The binder covers a surface made of two helical stretches and the N-terminal tail of arsenate reductase from a Flavobacteriales bacterium. It is a nanobody, and both chains are numbered sequentially, without an antibody numbering scheme. All structures and binding effects here are computed predictions, not laboratory measurements.

Target sequence: MHYEKSELTIIYNSKKSIDKKTLAIAQAISSNINRQDINEVRLSNTLFRLAVGKLNLKAKDIMDKSNPYYQENIKGRDPDIDSAYYMIMNNPALLKNPIALYKGKVVFCSTPSDVLKIC

Starting nanobody: QVQLVESGGGLVQPGGSLRLSCAASGFTGPILLMAWFRQAPGKEREGVSWLLTDNSFTTYVDSVKDRFTISRHNANNTVYLQMNMLKPEDTAIYYCAALPPDDDDDDDDYEDYWGQGTQVTVSS

Co-folded model of the target and the binder:
């Protein structure tokens, strides 16, 4: 069924059931989903910078603070955006996902239904 | 056999109101999400409103906020769209859609469950 073709980008972890549910709900918003599975694709620097900028965050705040790498290497520090990007590229689980981007808006999805806030 | 049946469309003057209904039947498990879409002549089908069936969240496309309300009947899988302050640009065929419960590892085809549509015409 062809409906709403504006691109919705979702950065998600296909190994987490919560992230897969978030993707399923995102498909109720747009028929054009740019799936950025952190296990299979390299996150682009442009997309990363857009997400950090739109969320008005420090670079470390886009990271999962419960991740052991964060606790051992990032806690108490303030890496710049370039360093944060390379840390995430080397350890994709460090990224706090899912993140949805749509029509210039960006949302962290703490629950699957949070993706609907991007409407 | 899964069915979604819309009703309640019609012809109405600008500023008027209509209430659409969508009755869902035949699903083998609980429905996760129900939604209304619309398609105006010559345009692509667009989302209008979304409801999580556990009543935890509803949302709307900006053009209908504060005019349309999606709600659910507790006793069955019937969803309503109350449309107030109708405008000529709301003229469209309105479709109900449903996302069934999880259960598939590959969810590429949710919203395959669509009703036949009900016509809403707003004209002076």
């Amino acid at each position: 069924m062809h409906y709403e073709k504006s691109e919705l980008t979702i950065i998600y972890n296909s190994k987490k059931s919560i992230d897969k549910k978030t993707l399923a709900i995102a498909q109720a918003i747009s028929s054009n989903i740019n799936r950025q599975d952190i296990n299979e694709v390299r996150l682009s620097n442009t997309l990363f910078r857009l997400a950090v900028g739109k969320l008005n965050l420090k670079a470390k705040d886009i990271m999962d603070k419960s991740n052991p790498y964060y606790q051992e290497n990032i806690k108490g520090r303030d890496p710049d955006i370039d360093s944060a990007y390379y840390m995430i590229m080397n350890n994709p689980a460090l990224l706090k996902n899912p993140i949805a981007l749509y029509k210039g808006k960006v949302v962290f999805c703490s629950t699957p239904s949070d993706v609907l806030k991007i409407c | 056999q899964v069915q979604l049946v819309e009703s309640g469309g019609g012809l109405v003057q600008p500023g008027g109101s209509l209430r659409l209904s969508c009755a869902a039947s035949g699903f083998t498990g609980p429905i996760l999400l129900m939604a209304w879409f619309r398609q105006a002549p010559g345009k692509e089908r667009e989302g209008v409103s979304w409801l999580l069936t556990d009543n935890s969240f509803t949302t709307y496309v900006d053009s209908v906020k504060d005019r349309f309300t999606i709600s659910r009947h507790n006793a069955n899988n019937t969803v309503y769209l109350q449309m107030n302050m109708l405008k000529p640009e709301d003229t469209a065929i309105y479709y109900c859609a449903a996302l069934p419960p999880d259960d598939d590892d590959d969810d590429d085809d949710y919203e395959d469950y669509w009703g036949q549509g009900t016509q809403v015409t707003v004209s002076s």

At the outset, the nanobody's framework meets the target's tail, CDR2 lies against target Ser113, Leu116, Lys117 and Cys119, and CDR3 reaches target Ala24, Gln27 and Arg35. Every replacement is in the nanobody, and each mutant is made from, and compared with, the best design so far.

What does p.Trp50Tyr + p.Glu111Val do? In CDR2, Trp50 hydrogen-bonds to the backbone of target Ala28 and packs against Ala28, Leu116 and Cys119; Glu111 in CDR3 has no steady partner. The mutant underperforms in silico and cannot be placed reliably. Tyrosine may not span the patch as tryptophan does, though either replacement could be responsible.

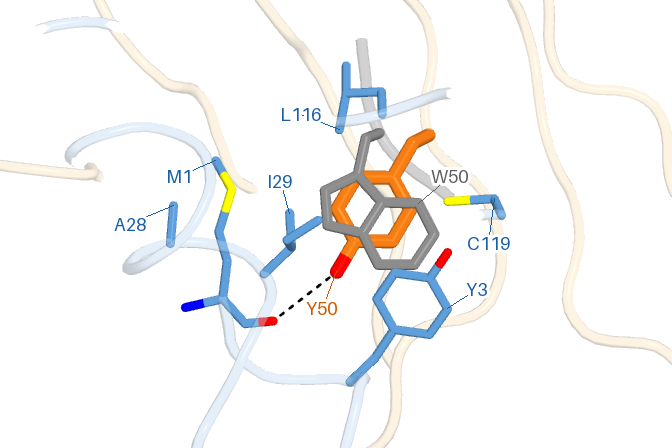
p.Trp50Tyr near target Ala28, Leu116 and Cys119, with the old side chain gray, the new one orange and target residues blue. Dashes in these pictures mark polar contacts in a single prediction; the discussion ignores those that don't recur across predictions.

How does p.Leu52Ala + p.Asp102Ile + p.Tyr110Phe fare? Leu52 in CDR2 touches target Ser113; in CDR3, Asp102 grazes target Lys21 and Tyr110 rests on Ala24 and Gln27. The predicted effect is negative. No dependable binding position emerges, leaving the cause open.

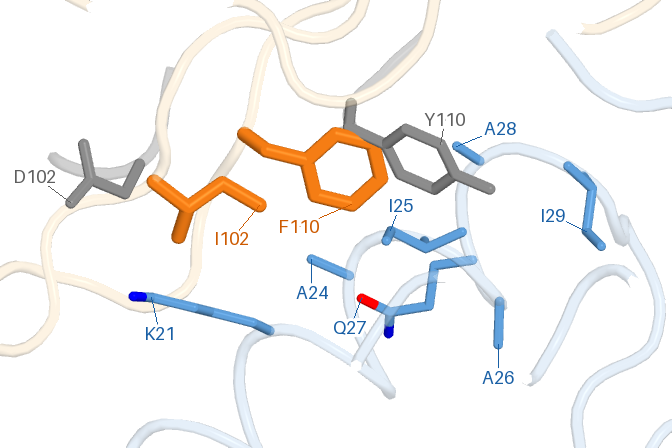
p.Tyr110Phe and p.Asp102Ile near target Lys21, Ala24 and Gln27.

What about p.Asn55Asp + p.Pro101Gln + p.Tyr110Phe? Asn55 in CDR2 and Pro101 in CDR3 lack steady contacts, while Tyr110 lies on target Ala24 and Gln27. This better predicted binder is carried forward. Phe110 keeps target Ala24, Gln101 brushes Lys21, and Asp55 remains unpartnered. These contacts hardly explain the gain.

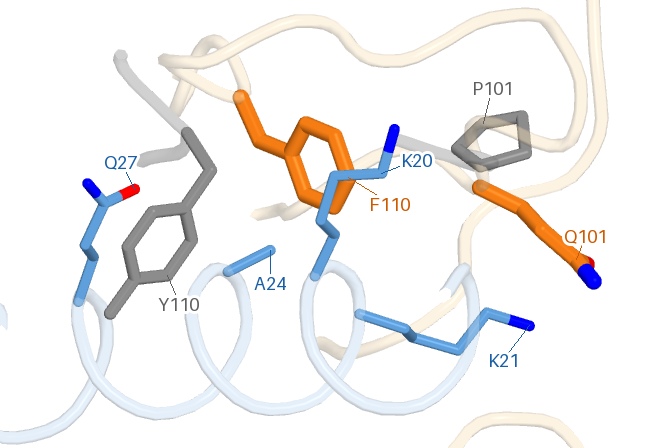
p.Tyr110Phe and p.Pro101Gln near target Lys21, Ala24 and Gln27, with the old binder overlaid on the new pose.

What follows from p.Thr59Met + p.Phe110Asp + p.Asp112Thr? Thr59 in CDR2 contacts target Cys119, Phe110 contacts Ala24, and Asp112 in CDR3 skims Tyr3 and Gln27. The combination is expected to reduce affinity greatly, and its placement is uncertain. A charge against nonpolar target Ala24 is one plausible cost.

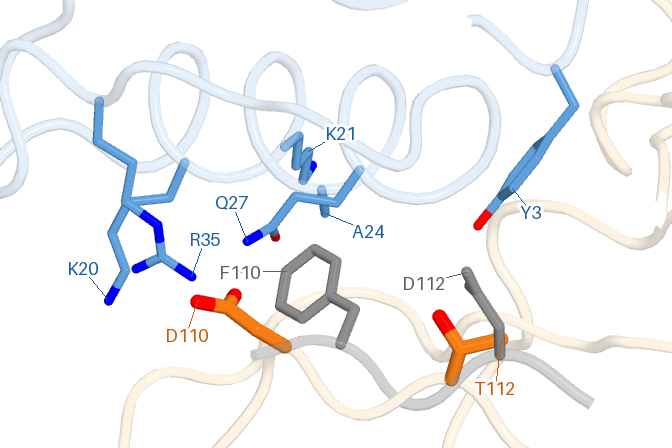
p.Phe110Asp and p.Asp112Thr near target Tyr3, Ala24 and Gln27.

How does p.Leu52Phe + p.Thr59Asn + p.Asp103Arg compare? Leu52 sits against target Ser113 and Leu116, Thr59 against Cys119, and Asp103 in CDR3 has no regular partner. It is a much poorer predicted binder, with no trustworthy docking arrangement. Extra bulk at 52 or greater polarity at 59 may disturb the packing.

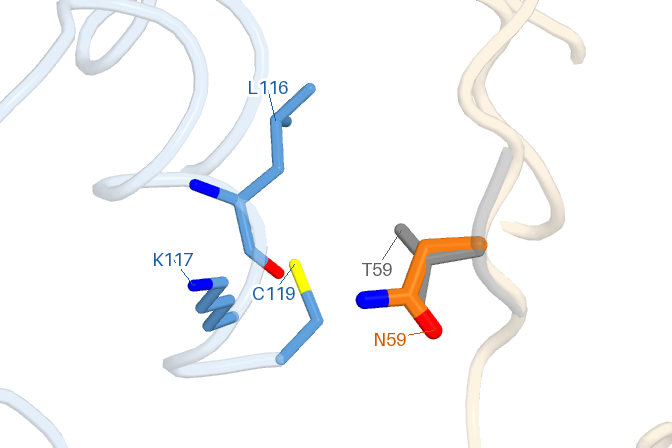
p.Thr59Asn near target Leu116, Lys117 and Cys119, with the mutant overlaid on the earlier pose.

What happens with p.Phe57Tyr + p.Asp108Pro? Phe57 in CDR2 covers target Leu116 and Lys117, while Asp108 in CDR3 now only grazes Leu23, Gln27 and Arg35. The mutant outperforms by a wide margin in silico and is kept. Tyr57 packs against target Ser113 and Leu116, and Pro108 against Gln27. Binder Asp54 also gains a salt bridge to target Lys21. Proline may stiffen the acidic loop, but the replacements cannot be credited separately.

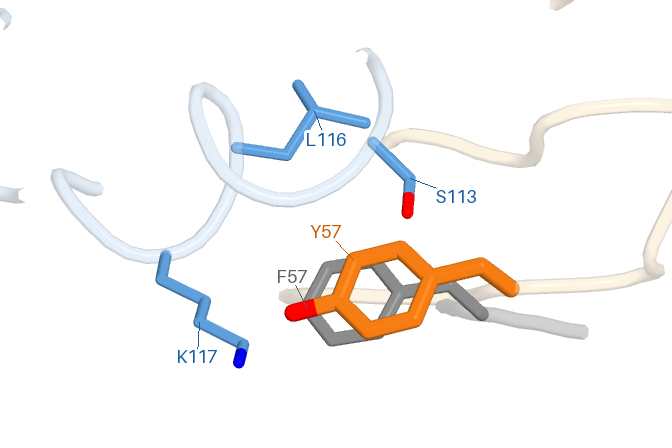
p.Phe57Tyr near target Ser113, Leu116 and Lys117.

What comes of p.Leu32Phe + p.Asp55Trp + p.Phe110Leu? Leu32 in CDR1 meets target Ile25, Asp55 brushes Ser113, and Phe110 now spans Tyr3, Gln27 and Ala28. The predicted effect is strongly negative, and the model settles on no reliable complex. Larger rings at 32 and 55 might crowd the interface.

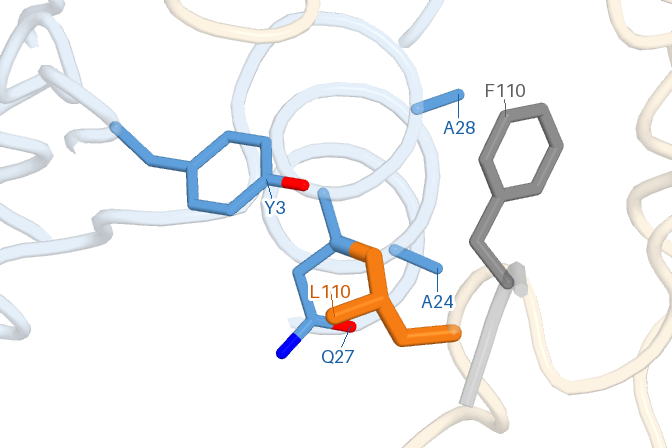
p.Phe110Leu near target Tyr3, Gln27 and Ala28.

And p.Leu33Ile + p.Phe110Arg? Leu33 in CDR1 bridges target Ala28 and Leu116, and Phe110 touches Tyr3, Gln27 and Ala28. This pair is expected to reduce affinity. Ile33 retains only target Ala28, while Arg110 trades packing for a hydrogen bond to Gln27. New contacts elsewhere, including a salt bridge from binder Asp104 to target Lys20, apparently do not compensate.

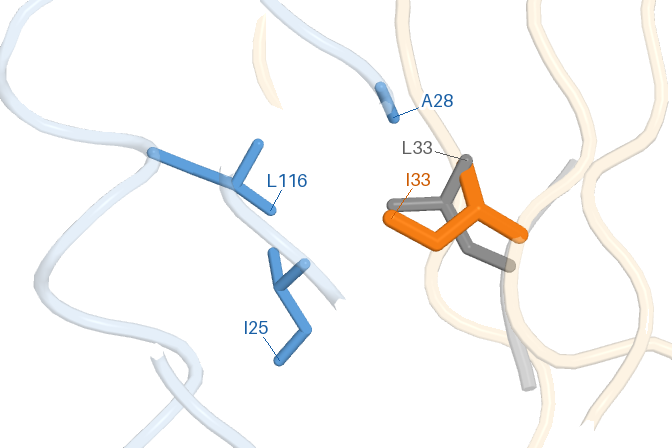
p.Leu33Ile near target Ile25, Ala28 and Leu116.

Where does p.Leu32Ile + p.Leu52Ala + p.Asp102Leu lead? Leu32 touches target Ile25, Leu52 touches Ile25, Ser113 and Leu116, and Asp102 has no lasting contact. The predicted effect is positive, making this the best design so far. Ile32 meets target Lys21, Leu102 grazes Ala24, and Ala52 only skims Ser113 and Leu116. Binder Asp55 now hydrogen-bonds to target Ser113, perhaps because alanine lets CDR2 settle differently. Ala52 also appeared in a poorer mutant, so its companions seem to matter.

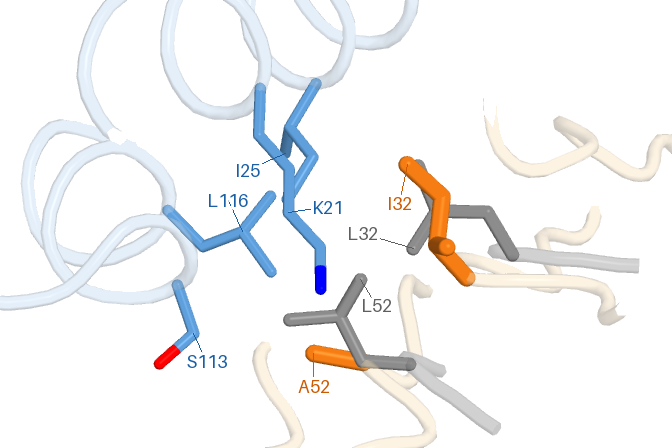
p.Leu52Ala and p.Leu32Ile near target Lys21, Ile25, Ser113 and Leu116.

What does p.Ala52Pro + p.Tyr57Asn + p.Asp107Gly change? Ala52 skims target Ser113 and Leu116, Tyr57 covers Leu116 and Lys117, and Asp107 in CDR3 forms a salt bridge with target Arg35. The mutant underperforms badly in silico. The binder shifts: Pro52 packs against target Ser113 and Leu116, Asn57 hydrogen-bonds to Ser113, and Gly107 brushes Lys20. Losing the ring at 57, along with framework contacts to target Tyr3 and Lys5, probably contributes.

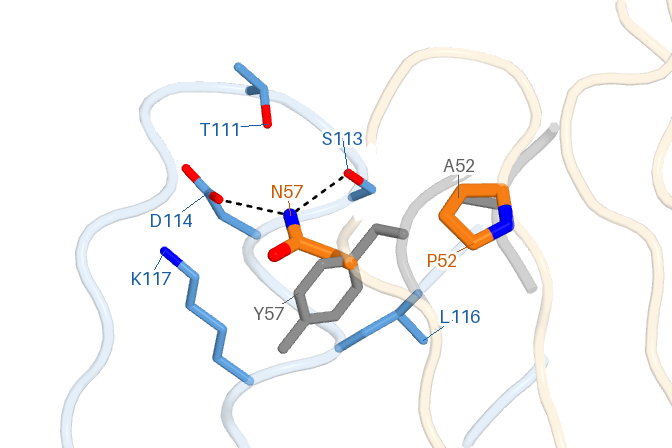
p.Tyr57Asn and p.Ala52Pro near target Ser113, Leu116 and Lys117.

How does p.Ile32Phe + p.Asp55Asn turn out? Ile32 lies against target Lys21, and Asp55 hydrogen-bonds to Ser113. The result is a poorer predicted binder. Asn55 preserves that bond and Phe32 reaches target Ile25 and Pro112, but the salt bridge from binder Asp54 to target Lys21 disappears. Added bulk or lost negative charge could be the cause.

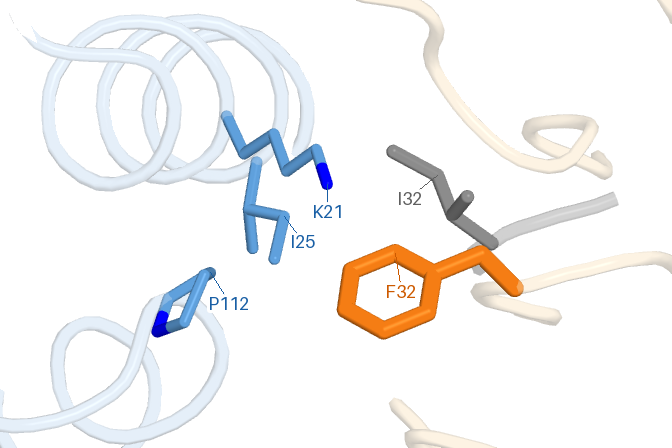
p.Ile32Phe near target Lys21, Ile25 and Pro112.

What is the effect of p.Pro108Tyr + p.Phe110Tyr? Pro108 lightly touches target Gln27, while Phe110 rests on Tyr3 and Ala28. The predicted effect is negative. In a shifted complex, Tyr108 finds no steady partner, and Tyr110 moves to target Ala24 and Gln27, hydrogen-bonding to the latter's backbone. Its hydroxyl may favor this arrangement at the expense of packing on target Tyr3.

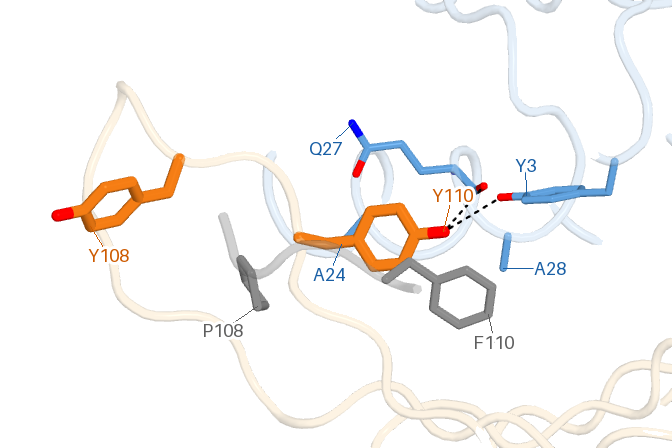
p.Phe110Tyr and p.Pro108Tyr near target Tyr3, Ala24, Gln27 and Ala28, with the old binder overlaid on the new pose.

What about p.Asp55Asn + p.Phe110Tyr? Asp55 bonds to target Ser113, and Phe110 contacts Tyr3 and Ala28. Together these replacements are expected to reduce affinity sharply. Asn55 keeps its bond, but the binder moves, Tyr110 lands on target Lys21 and Ala24, and several framework contacts with the tail vanish. This second shift with Tyr110 suggests that the hydroxyl fits poorly.

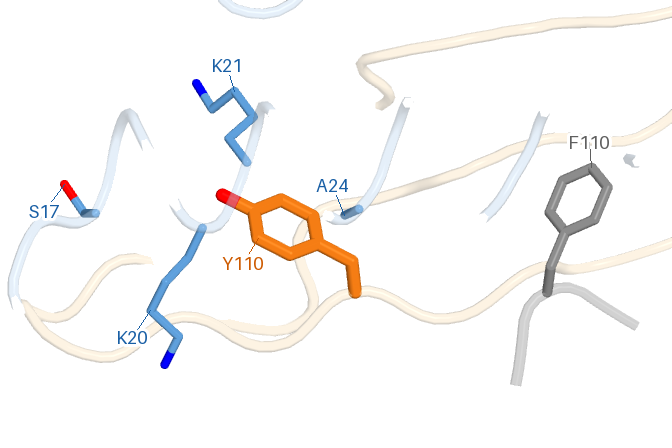
p.Phe110Tyr near target Lys20, Lys21 and Ala24, with the old binder overlaid on the new pose.

How does p.Asp107Ala + p.Phe110Leu perform? Asp107 pairs with target Arg35, and Phe110 lies on Tyr3 and Ala28. The predicted effect is about neutral, and the mutant is not adopted. Ala107 packs against target Gln27, while Leu110 keeps Tyr3. The salt bridge thus looks dispensable, and leucine alone probably did not cause the earlier large loss.

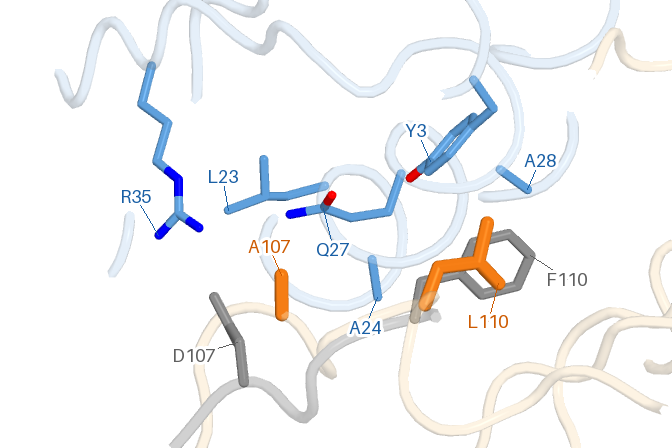
p.Phe110Leu and p.Asp107Ala near target Tyr3, Gln27, Ala28 and Arg35.

What does p.Ile32Gln + p.Tyr57Trp + p.Glu111Asn bring? Ile32 touches target Lys21, and Tyr57 touches Leu116 and Lys117. Glu111 now packs against target Met1 and hydrogen-bonds to the backbone of Met1 and His2. This is a far poorer predicted binder, whose position remains unresolved. Tryptophan may be too large, or asparagine too short to reach the tail.

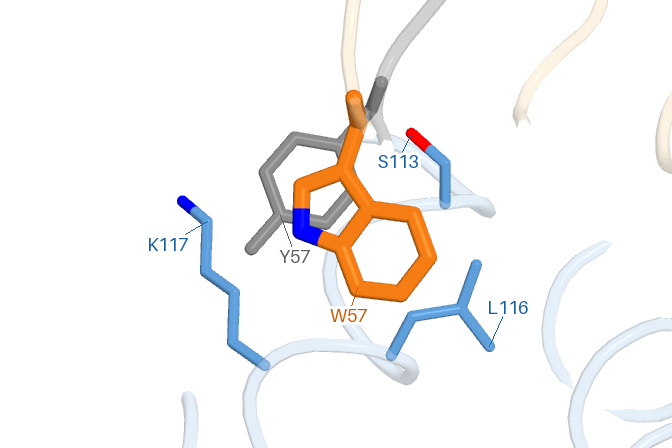
p.Tyr57Trp near target Ser113, Leu116 and Lys117.

What happens with p.Tyr57Leu + p.Thr59Ile + p.Glu111Lys? Tyr57 covers target Leu116 and Lys117, Thr59 meets Leu116 and Cys119, and Glu111 holds Met1 and His2. The mutant underperforms severely in silico. Leu57 and Ile59 keep the same partners, but Lys111 has no steady contact, and binder Glu44, Arg45 and Phe110 each lose a contact with the tail. Charge reversal beside the target's positive N-terminus is a plausible cause.

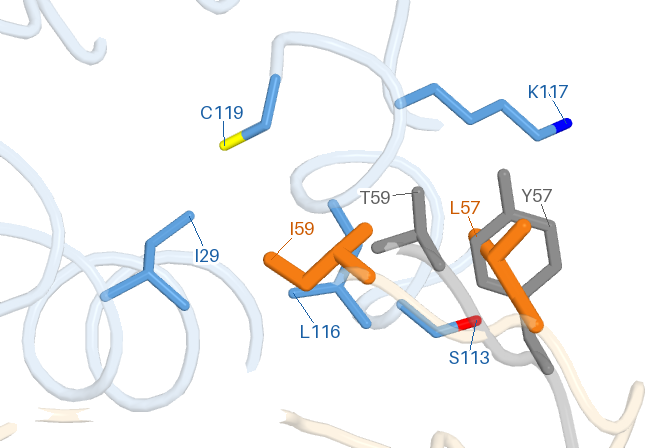
p.Tyr57Leu and p.Thr59Ile near target Leu116, Lys117 and Cys119.

How does p.Thr53Ile + p.Pro108Tyr compare? Thr53 in CDR2 has no stable contact, and Pro108 grazes target Gln27. The pair is expected to enhance affinity and is retained. Tyr108 packs against target Lys21 and Ala24, and binder Asp106 reaches target Lys20, although backbone bonds to His2 are lost. Tyr108 may fit better beside Phe110 than beside Tyr110. Ile53 still has no steady partner but could help indirectly.

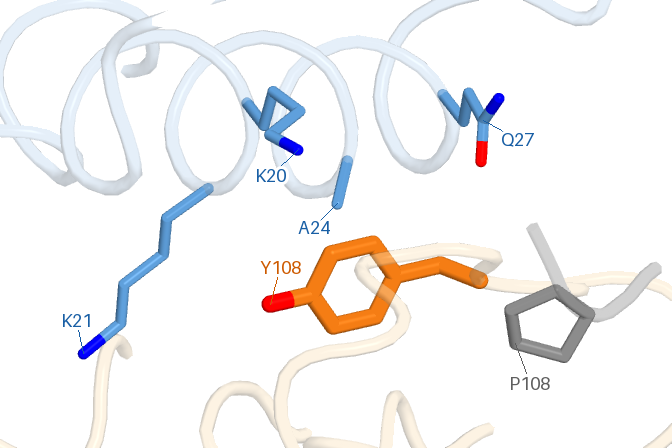
p.Pro108Tyr near target Lys20, Lys21, Ala24 and Gln27.

This last mutant is the best overall, a far better predicted binder than the start, with a confidently modelled interface.

Final nanobody: QVQLVESGGGLVQPGGSLRLSCAASGFTGPIILMAWFRQAPGKEREGVSWLAIDDSYTTYVDSVKDRFTISRHNANNTVYLQMNMLKPEDTAIYYCAALPQLDDDDDYDFEDYWGQGTQVTVSS

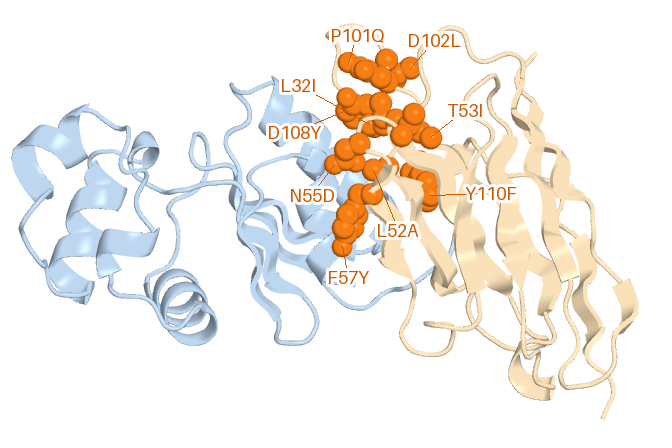
The final complex, with the target pale blue, the binder pale orange and side chains that differ from the start as orange spheres.

The predictions favor nonpolar packing bordered by acidic side chains. Binder Trp50, Leu33, Tyr57 and the compact Thr59 cover the patch formed by target Ala28, Leu116, Lys117 and Cys119, with a small alanine tolerated at 52. Binder Ile32, Leu99 and Tyr108 cover target Lys21, Ala24 and Ile25. Position 110 suits a nonpolar residue that reaches target Tyr3: phenylalanine, or possibly leucine. Framework Phe37, Glu44, Arg45 and Trp114 hold the tail. Around this packing, binder Asp54 and Asp106 pair with target Lys21 and Lys20, and Asp55 bonds to Ser113.

Mutants with polar or charged residues at 110, phenylalanine at 32, nonaromatic residues or tryptophan at 57, or any tested replacement of Trp50, Thr59 or Glu111 are predicted to fare worse. Since replacements always came in combination, these are patterns to avoid rather than established single-residue effects.